Nanobody side chains at an acidic site on G patch domain-containing protein 11-like

The site on this Rhagoletis pomonella protein mixed glutamate-rich loops and helices with methionine, leucine and aromatic side chains. The chemical problem was how to cover the greasy groups without stripping water from nearby carboxylates and leaving them unpartnered. All structures and binding effects here were computed, and none should be taken as an experimental finding.

Target sequence: ADERFAIGALKRCQLTCETIDVENGIKEPELSWFWPERESNLSEEANEAPEDIAIADDISDEEEFTPIEKLEMLTSYLRTSYKFCFWCGVHYKDQEDMSTNCPGEARDDH

Starting nanobody: QVQLQESGGGLVQAGGSLRLSCAASGSNLRYSAMGWYRQAPGKEREFVAAIRPFHPEEYADSVKGRFTISRDNAKNTVYLQMNSLKPEDTAVYYCAVGRLSLDNIEYWGQGTQVTVSS

Modelled complex:
Amino acid sequence: ADERFAIGALKRCQLTCETIDVENGIKEPELSWFWPERESNLSEEANEAPEDIAIADDISDEEEFTPIEKLEMLTSYLRTSYKFCFWCGVHYKDQEDMSTNCPGEARDDH
Amino acid sequence: QVQLQESGGGLVQAGGSLRLSCAASGSNLRYSAMGWYRQAPGKEREFVAAIRPFHPEEYADSVKGRFTISRDNAKNTVYLQMNSLKPEDTAVYYCAVGRLSLDNIEYWGQGTQVTVSS
């Protein structure tokens, strides 16, 4: 039950993260699963498989984290990088604003 | 299985500095929560500092402004820079690792003694 909710929330959070990252000039995700999975992300283009060795170690992180853990990491990334709370849906002005006005980091705080 | 080895402890005069290191082996801890705790004789182990991916570093109030936690992911090592040391900082310092937070610590180091003489 909690896992099914986390999978759905993660997909929405990934869309939000990509939107905000792109608006801020980010061209690729911090971790592969920070953005929604797409066919273009499967690197079908020629010449896009060069760093096979370096990529494999980091990109397989999906198997280390459950959807709940991924959601926690991604929501934390948005808070730290953009002062954005996924659960509130609010971009806070700065850290002091977020500390004062956001109920907390977790879903259950809301 | 992860093993943690602390180093850098010792005897120092009040006002001095030490830098503790905690080298991890057995797993890549790039996205783990890591931190430092300390235990003085006759007291409970207490939180000192934590570093978590995608979070600001956290410190106990008693060490804010004097201690700095950092990590070097290439060396799989976390550090604690301790400045302006006081006799009340005397304790065994333990490295700790948790999955995404230190609410549930998975691994502890063996500890390194820090003694601050007045």

Numbering was sequential along each chain, with no antibody scheme. Residues belong to the binder unless labelled as the target's. Each variant was built on and compared with the template, the best design so far.

In terms of predicted binding, Ser27Lys, Ser32Asn and Glu106Arg were neither a gain nor a loss. None of these positions held a steady contact before or after. The binder shifted, letting Tyr31 hydrogen-bond to target Glu30 and Leu100 rest against target Phe65, but the start remained the template.

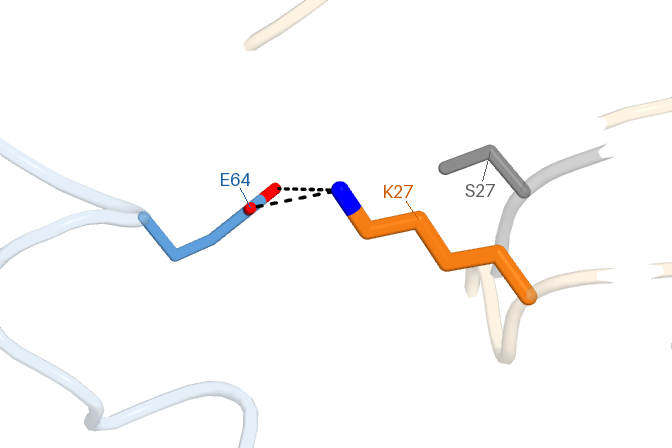
Ser27Lys near target Glu64, with the old side chain gray, the new one orange and the target blue. These views use one predicted model apiece and draw its polar contacts as dashes; a bond that most other predictions lack is treated as absent in the text.

Entry — Arg52His, Phe54Tyr and Arg99His: a large predicted regression. Arg52 and Arg99 had formed salt bridges with target Glu72 and Glu69, respectively, while Phe54 in CDR2 lay among target Phe34, Met73 and Tyr77. The variant could not be placed reliably. Mostly neutral histidines were probably poor substitutes for the positive charges.

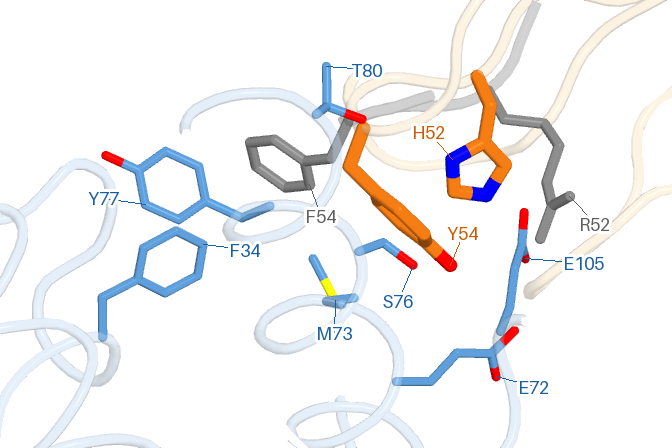
Phe54Tyr and Arg52His overlaid on the template's pose, near target Phe34, Glu72 and Tyr77.

As for Phe54Met, His55Asn and Leu100Lys, the binder was predicted to bind worse. His55 had hydrogen-bonded to target Ser76 and Glu105, and Leu100 had leaned on target Glu69, Glu72 and Met73. Losing the CDR2 rings may have loosened the fit, though the new arrangement was uncertain.

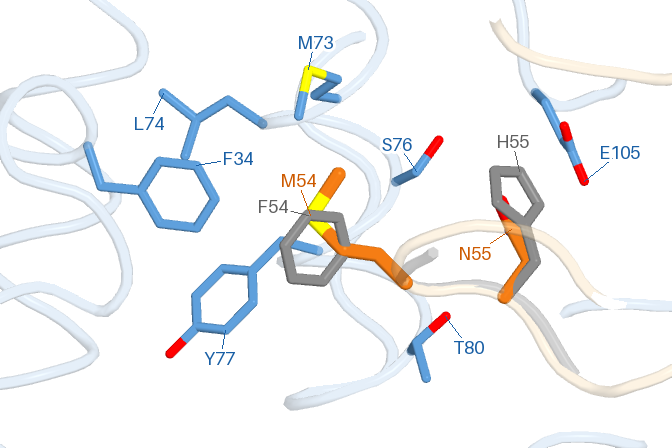
Phe54Met and His55Asn overlaid on the template's pose, near target Met73, Ser76 and Glu105.

In terms of modelled binding, Tyr31Arg, Pro56Arg and Arg99Ser were a large step backward. Tyr31 in CDR1 had covered target Leu31 and Met73, while Pro56 only grazed target Thr80. No dependable complex emerged. Extra positive charge apparently could not replace that packing and the Arg99 salt bridge.

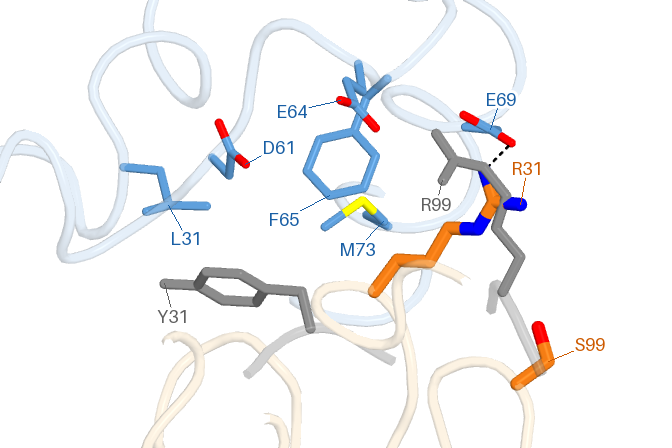
Tyr31Arg and Arg99Ser with target Leu31, Phe65 and Glu69.

Entry — Ser32Asn, Leu100Asn and Glu106Arg: a large predicted improvement, and the new template. In CDR3, Asn100 kept leucine's contact with target Glu69 and Met73 and added a hydrogen bond to target Glu72. Arg106 formed a salt bridge with target Glu63, which Asn32 brushed, and Arg30 and Tyr31 engaged target Glu30. Ser32Asn and Glu106Arg had made no difference alongside Ser27Lys, which suggested that the amide at 100 mattered, perhaps in concert with them.

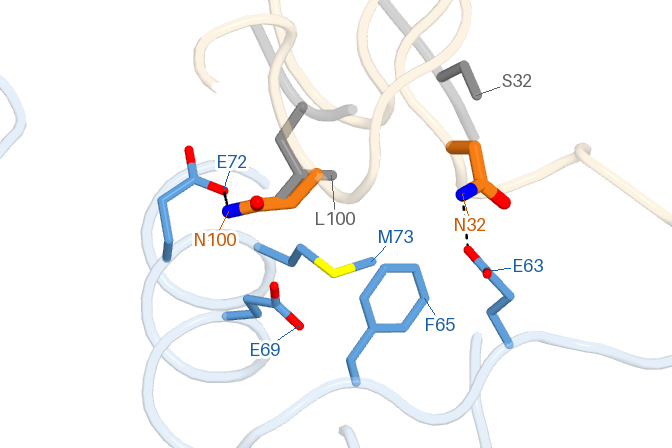
Leu100Asn and Ser32Asn with target Glu63, Glu69, Glu72 and Met73.

As for His55Gln, Asn100Leu and Arg106Ala, computed binding ended up far worse. Gln55 still hydrogen-bonded to target Ser76, but positions 55 and 100 lost their hydrogen bonds to target Glu72, and Ala106 could not pair with target Glu63. Depriving those carboxylates of partners was the likely cost.

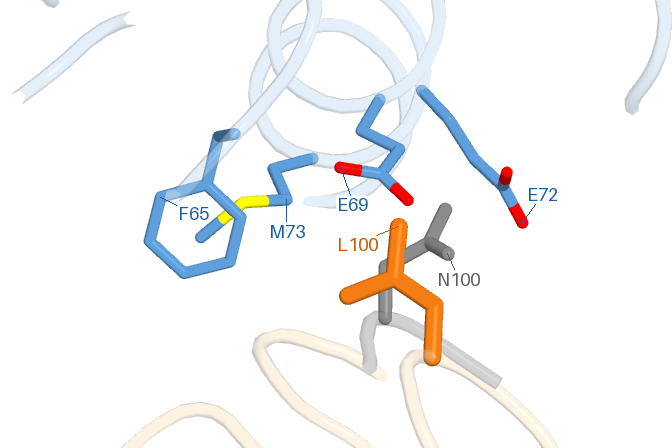
Asn100Leu with target Glu69, Glu72 and Met73.

In terms of predicted binding, Tyr31Ser, Phe54Tyr and Arg99Lys were a major setback. Arg99 in CDR3 had bridged target Glu63 and Glu69 while hydrogen-bonding to the backbone of target Glu64. Lysine kept the charge but lacked arginine's broad array of donors, and serine offered little packing surface. Without a trustworthy pose, these remained possible explanations only.

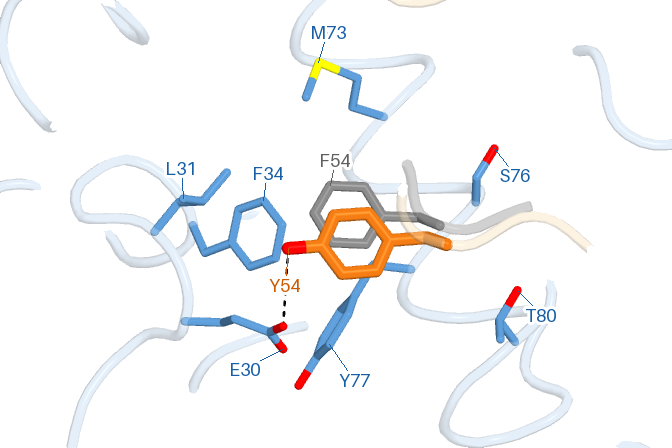
Phe54Tyr with target Phe34, Met73 and Tyr77.

Entry — Tyr31Val, Phe54Leu and His55Phe: a steep predicted regression. The edits removed the groups that had hydrogen-bonded to target Glu30, Glu72 and Ser76, and the binder's placement became uncertain. Purely nonpolar replacements seemed ill suited to this mixed surface.

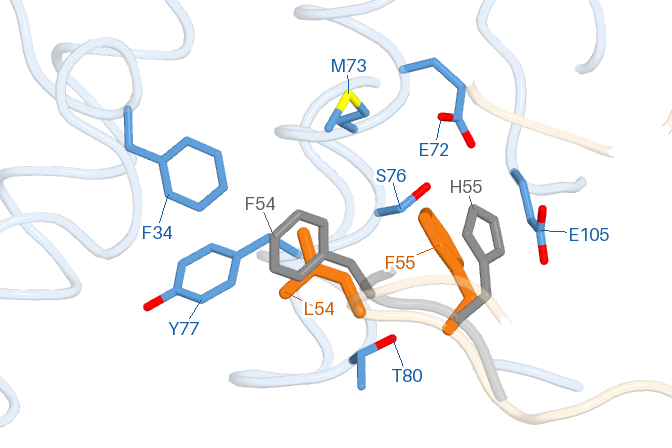
Phe54Leu and His55Phe overlaid on the template's pose, near target Glu72, Ser76 and Tyr77.

As for Gly26Leu, Arg30Lys and Phe54Trp, the binder was expected to bind far worse. Gly26 had made no steady contact, whereas Arg30 had paired with target Glu30. Tryptophan may have been too bulky for the space around Phe54, but there was no reliable pose to check.

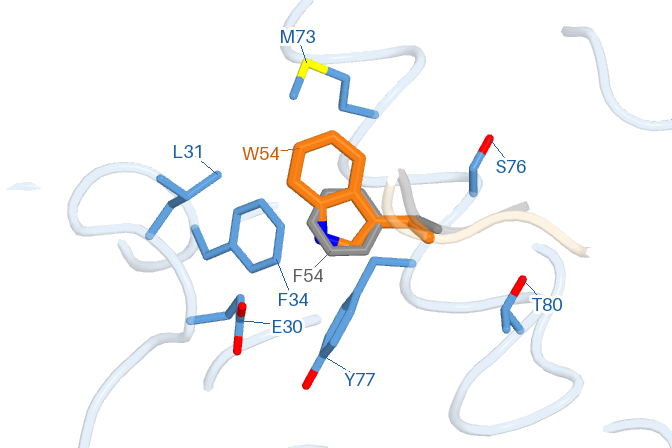
Phe54Trp overlaid on the template's pose, near target Phe34, Met73 and Tyr77.

In terms of modelled binding, Ser27Lys, Tyr31Leu and Ile105Val were an improvement, and all were carried forward. Lys27 exchanged serine's hydrogen bond to the backbone of target Asp61 for a salt bridge with target Glu63. Binder Leu31 lost tyrosine's hydrogen bond but still nestled against target Leu31 and Phe65, and position 105 stayed out of contact. His55 switched from target Glu72 to target Glu105. The gains apparently outweighed the loss of salt bridges from Arg30 to target Glu30 and from Arg52 to target Glu72.

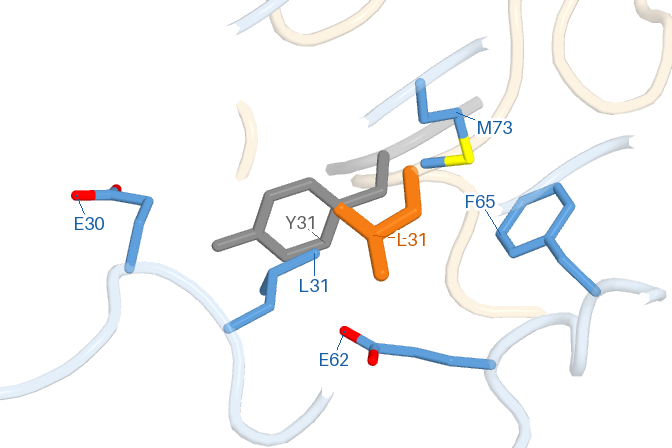
Tyr31Leu with target Glu30, Leu31 and Phe65.

Entry — Asn28Val, Asn32Arg and Pro56His: a large computed regression. Asn28 had rested on target Glu62, while Asn32 and Pro56 only skimmed the surface. Larger side chains may have crowded those margins, though the variant's position was unresolved.

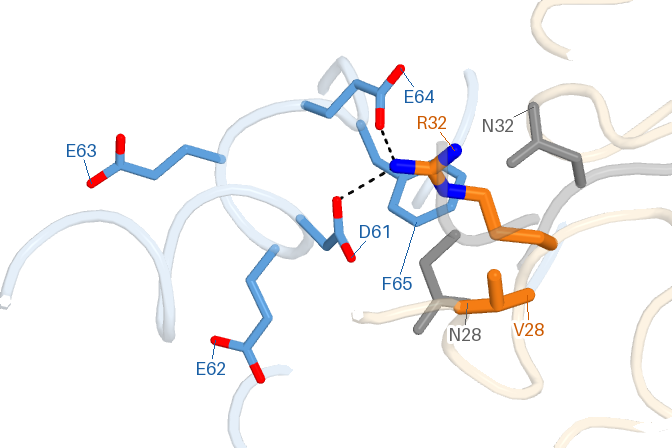
Asn32Arg and Asn28Val with target Glu62, Glu63 and Phe65.

As for Leu31Arg, Asn32Lys and Pro56Gln, predicted binding ended up much weaker. No convincing complex formed. As with Tyr31Arg, a charge replaced a side chain that had covered hydrophobic target residues, a plausible mismatch even on an acidic protein.

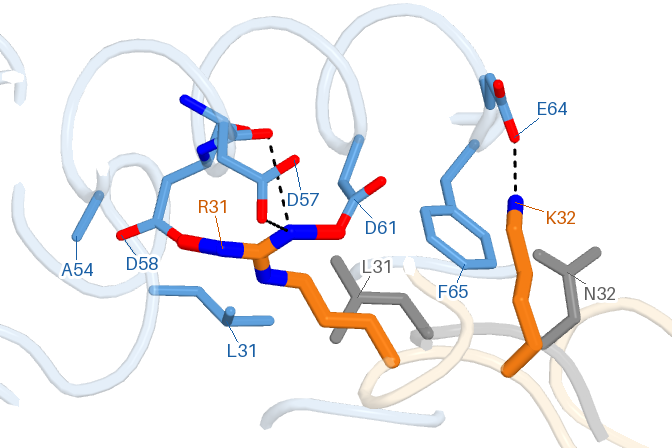
Leu31Arg and Asn32Lys with target Leu31, Asp61 and Phe65.

In terms of expected binding, Asn32Lys, His55Tyr and Arg99Tyr were a long step backward. His55 had hydrogen-bonded to target Glu105, and tyrosine at 99 could not reproduce the salt bridges to target Glu63 and Glu69. That loss probably contributed, although the new contacts could not be established.

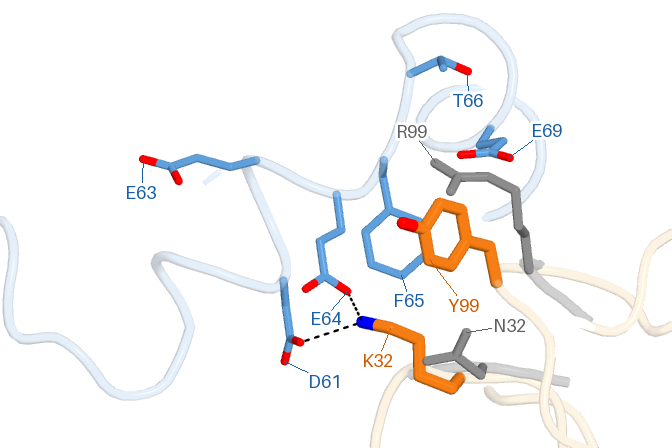
Arg99Tyr and Asn32Lys with target Glu63, Glu64 and Glu69.

Entry — Leu31Phe, Arg99Gly and Asn100Leu: a severe predicted regression. CDR3 gave up both the Arg99 network and the amide that had bonded to target Glu72. The pose was doubtful, so the fit of phenylalanine at 31 could not be judged.

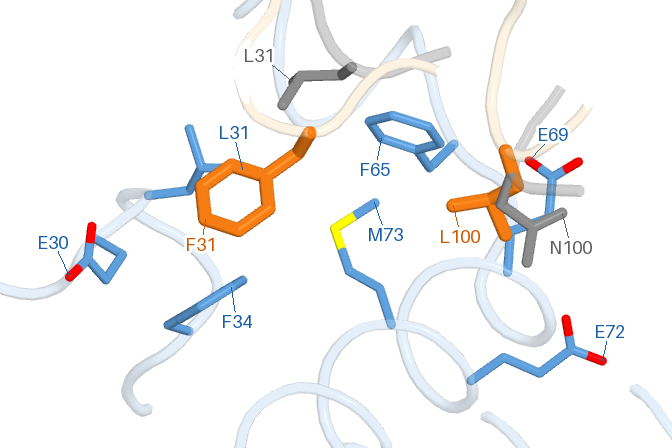
Leu31Phe and Asn100Leu with target Leu31, Phe65 and Glu72.

As for Gly26Tyr, Arg30Ile and Phe54Asp, modelled binding came out far worse. Arg30 had been paired with target Glu62 in this template. Aspartate at 54 would bring a negative charge to a greasy patch beside target Glu30, presumably a poor match, though no placement was secure.

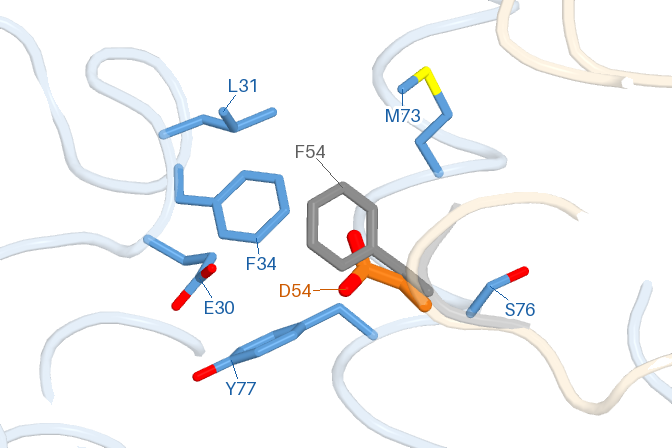
Phe54Asp overlaid on the template's pose, near target Glu30, Phe34 and Met73.

In terms of computed binding, Lys27Arg, Asn28Leu and Arg99Gly were a large step backward. Gly99 only grazed target Phe65 and Glu69, and Leu28 lost touch with target Glu62. The binder shifted, pairing Arg27 with target Glu64 and Arg106 with target Glu64 and Glu69. Salt bridges did not appear to be interchangeable here.

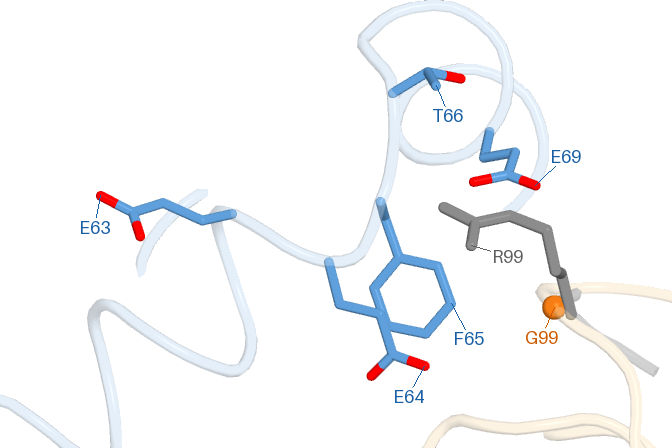
Arg99Gly with target Glu63, Phe65 and Glu69.

Entry — Asn32Ser, Asn100Leu and Arg106Glu: a large predicted regression. Restoring these starting residues kept the packing at 100 but removed its hydrogen bond to target Glu72. The binder moved, and target Glu63 lost its salt bridges with Lys27, Arg99 and Arg106, perhaps partly through repulsion by Glu106. Renewed pairing of Arg52 with target Glu72 did not compensate.

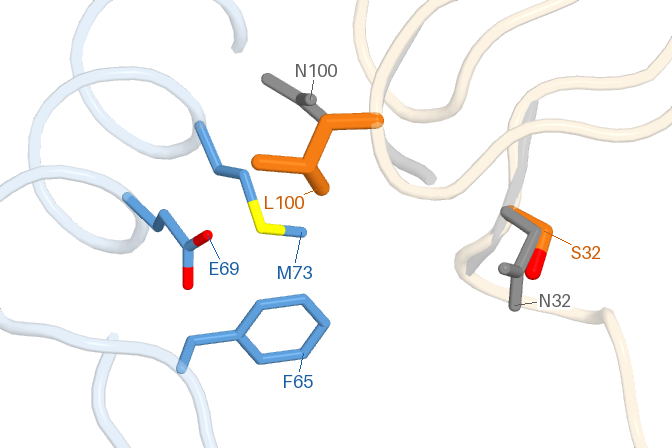
Asn100Leu and Asn32Ser near target Phe65, Glu69 and Met73, with the old binder overlaid on the new pose.

As for Gly26Arg, Pro53Tyr and Phe54His, the binder was predicted to bind better, and the edits were kept. Pro53 had scarcely reached target Met73, whereas Tyr53 lay against target Leu31 and hydrogen-bonded to target Glu30. His54 gave up phenylalanine's packing with target Leu31, Phe34 and Met73, but stayed against target Tyr77 and also bonded to target Glu30. Arg26 made no steady contact. The neighboring rings may have succeeded jointly, by partnering the carboxylate while retaining some packing.

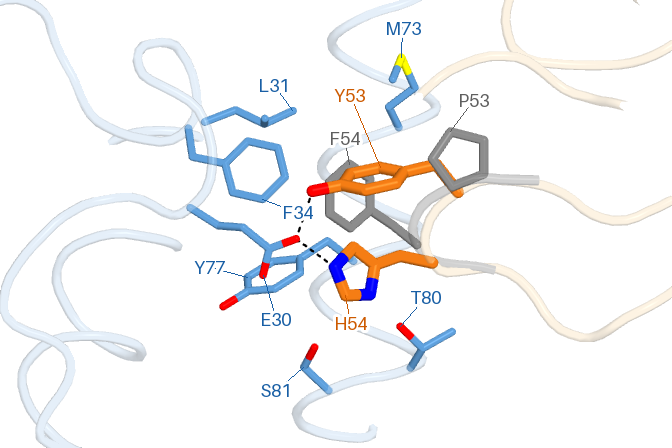
Phe54His and Pro53Tyr with target Glu30, Leu31 and Tyr77.

This variant was the best overall, with a confidently modelled interface and far better predicted binding than the start. It carried Gly26Arg, Ser27Lys, Tyr31Leu, Ser32Asn, Pro53Tyr, Phe54His, Leu100Asn, Ile105Val and Glu106Arg.

Final sequence: QVQLQESGGGLVQAGGSLRLSCAASRKNLRLNAMGWYRQAPGKEREFVAAIRYHHPEEYADSVKGRFTISRDNAKNTVYLQMNSLKPEDTAVYYCAVGRNSLDNVRYWGQGTQVTVSS

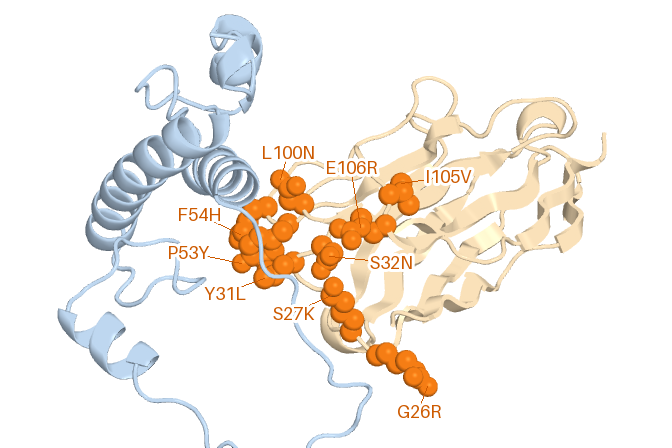
The final complex, with the target pale blue, the binder pale orange and side chains that differ from the start as orange spheres.

Because edits came in groups, preferences at single positions remained inferences. In CDR3, the predictions favored Arg99 to span target Glu63 and Glu69, and asparagine over leucine at 100 to reach target Glu72, supported by arginine at 106. In CDR1 they favored Lys27 beside target Glu63 and a leucine at 31 against target Leu31 and Phe65. In CDR2 they favored rings able to hydrogen-bond: Tyr53 with His54 for target Glu30, and His55 for target Glu105.

They disfavored variants that replaced Arg99, His55 or Pro56, put a charge at 31 or an acid at 54, or placed long basic side chains at 32. Positive charge seemed useful where it met a particular carboxylate while leaving the neighboring packing intact.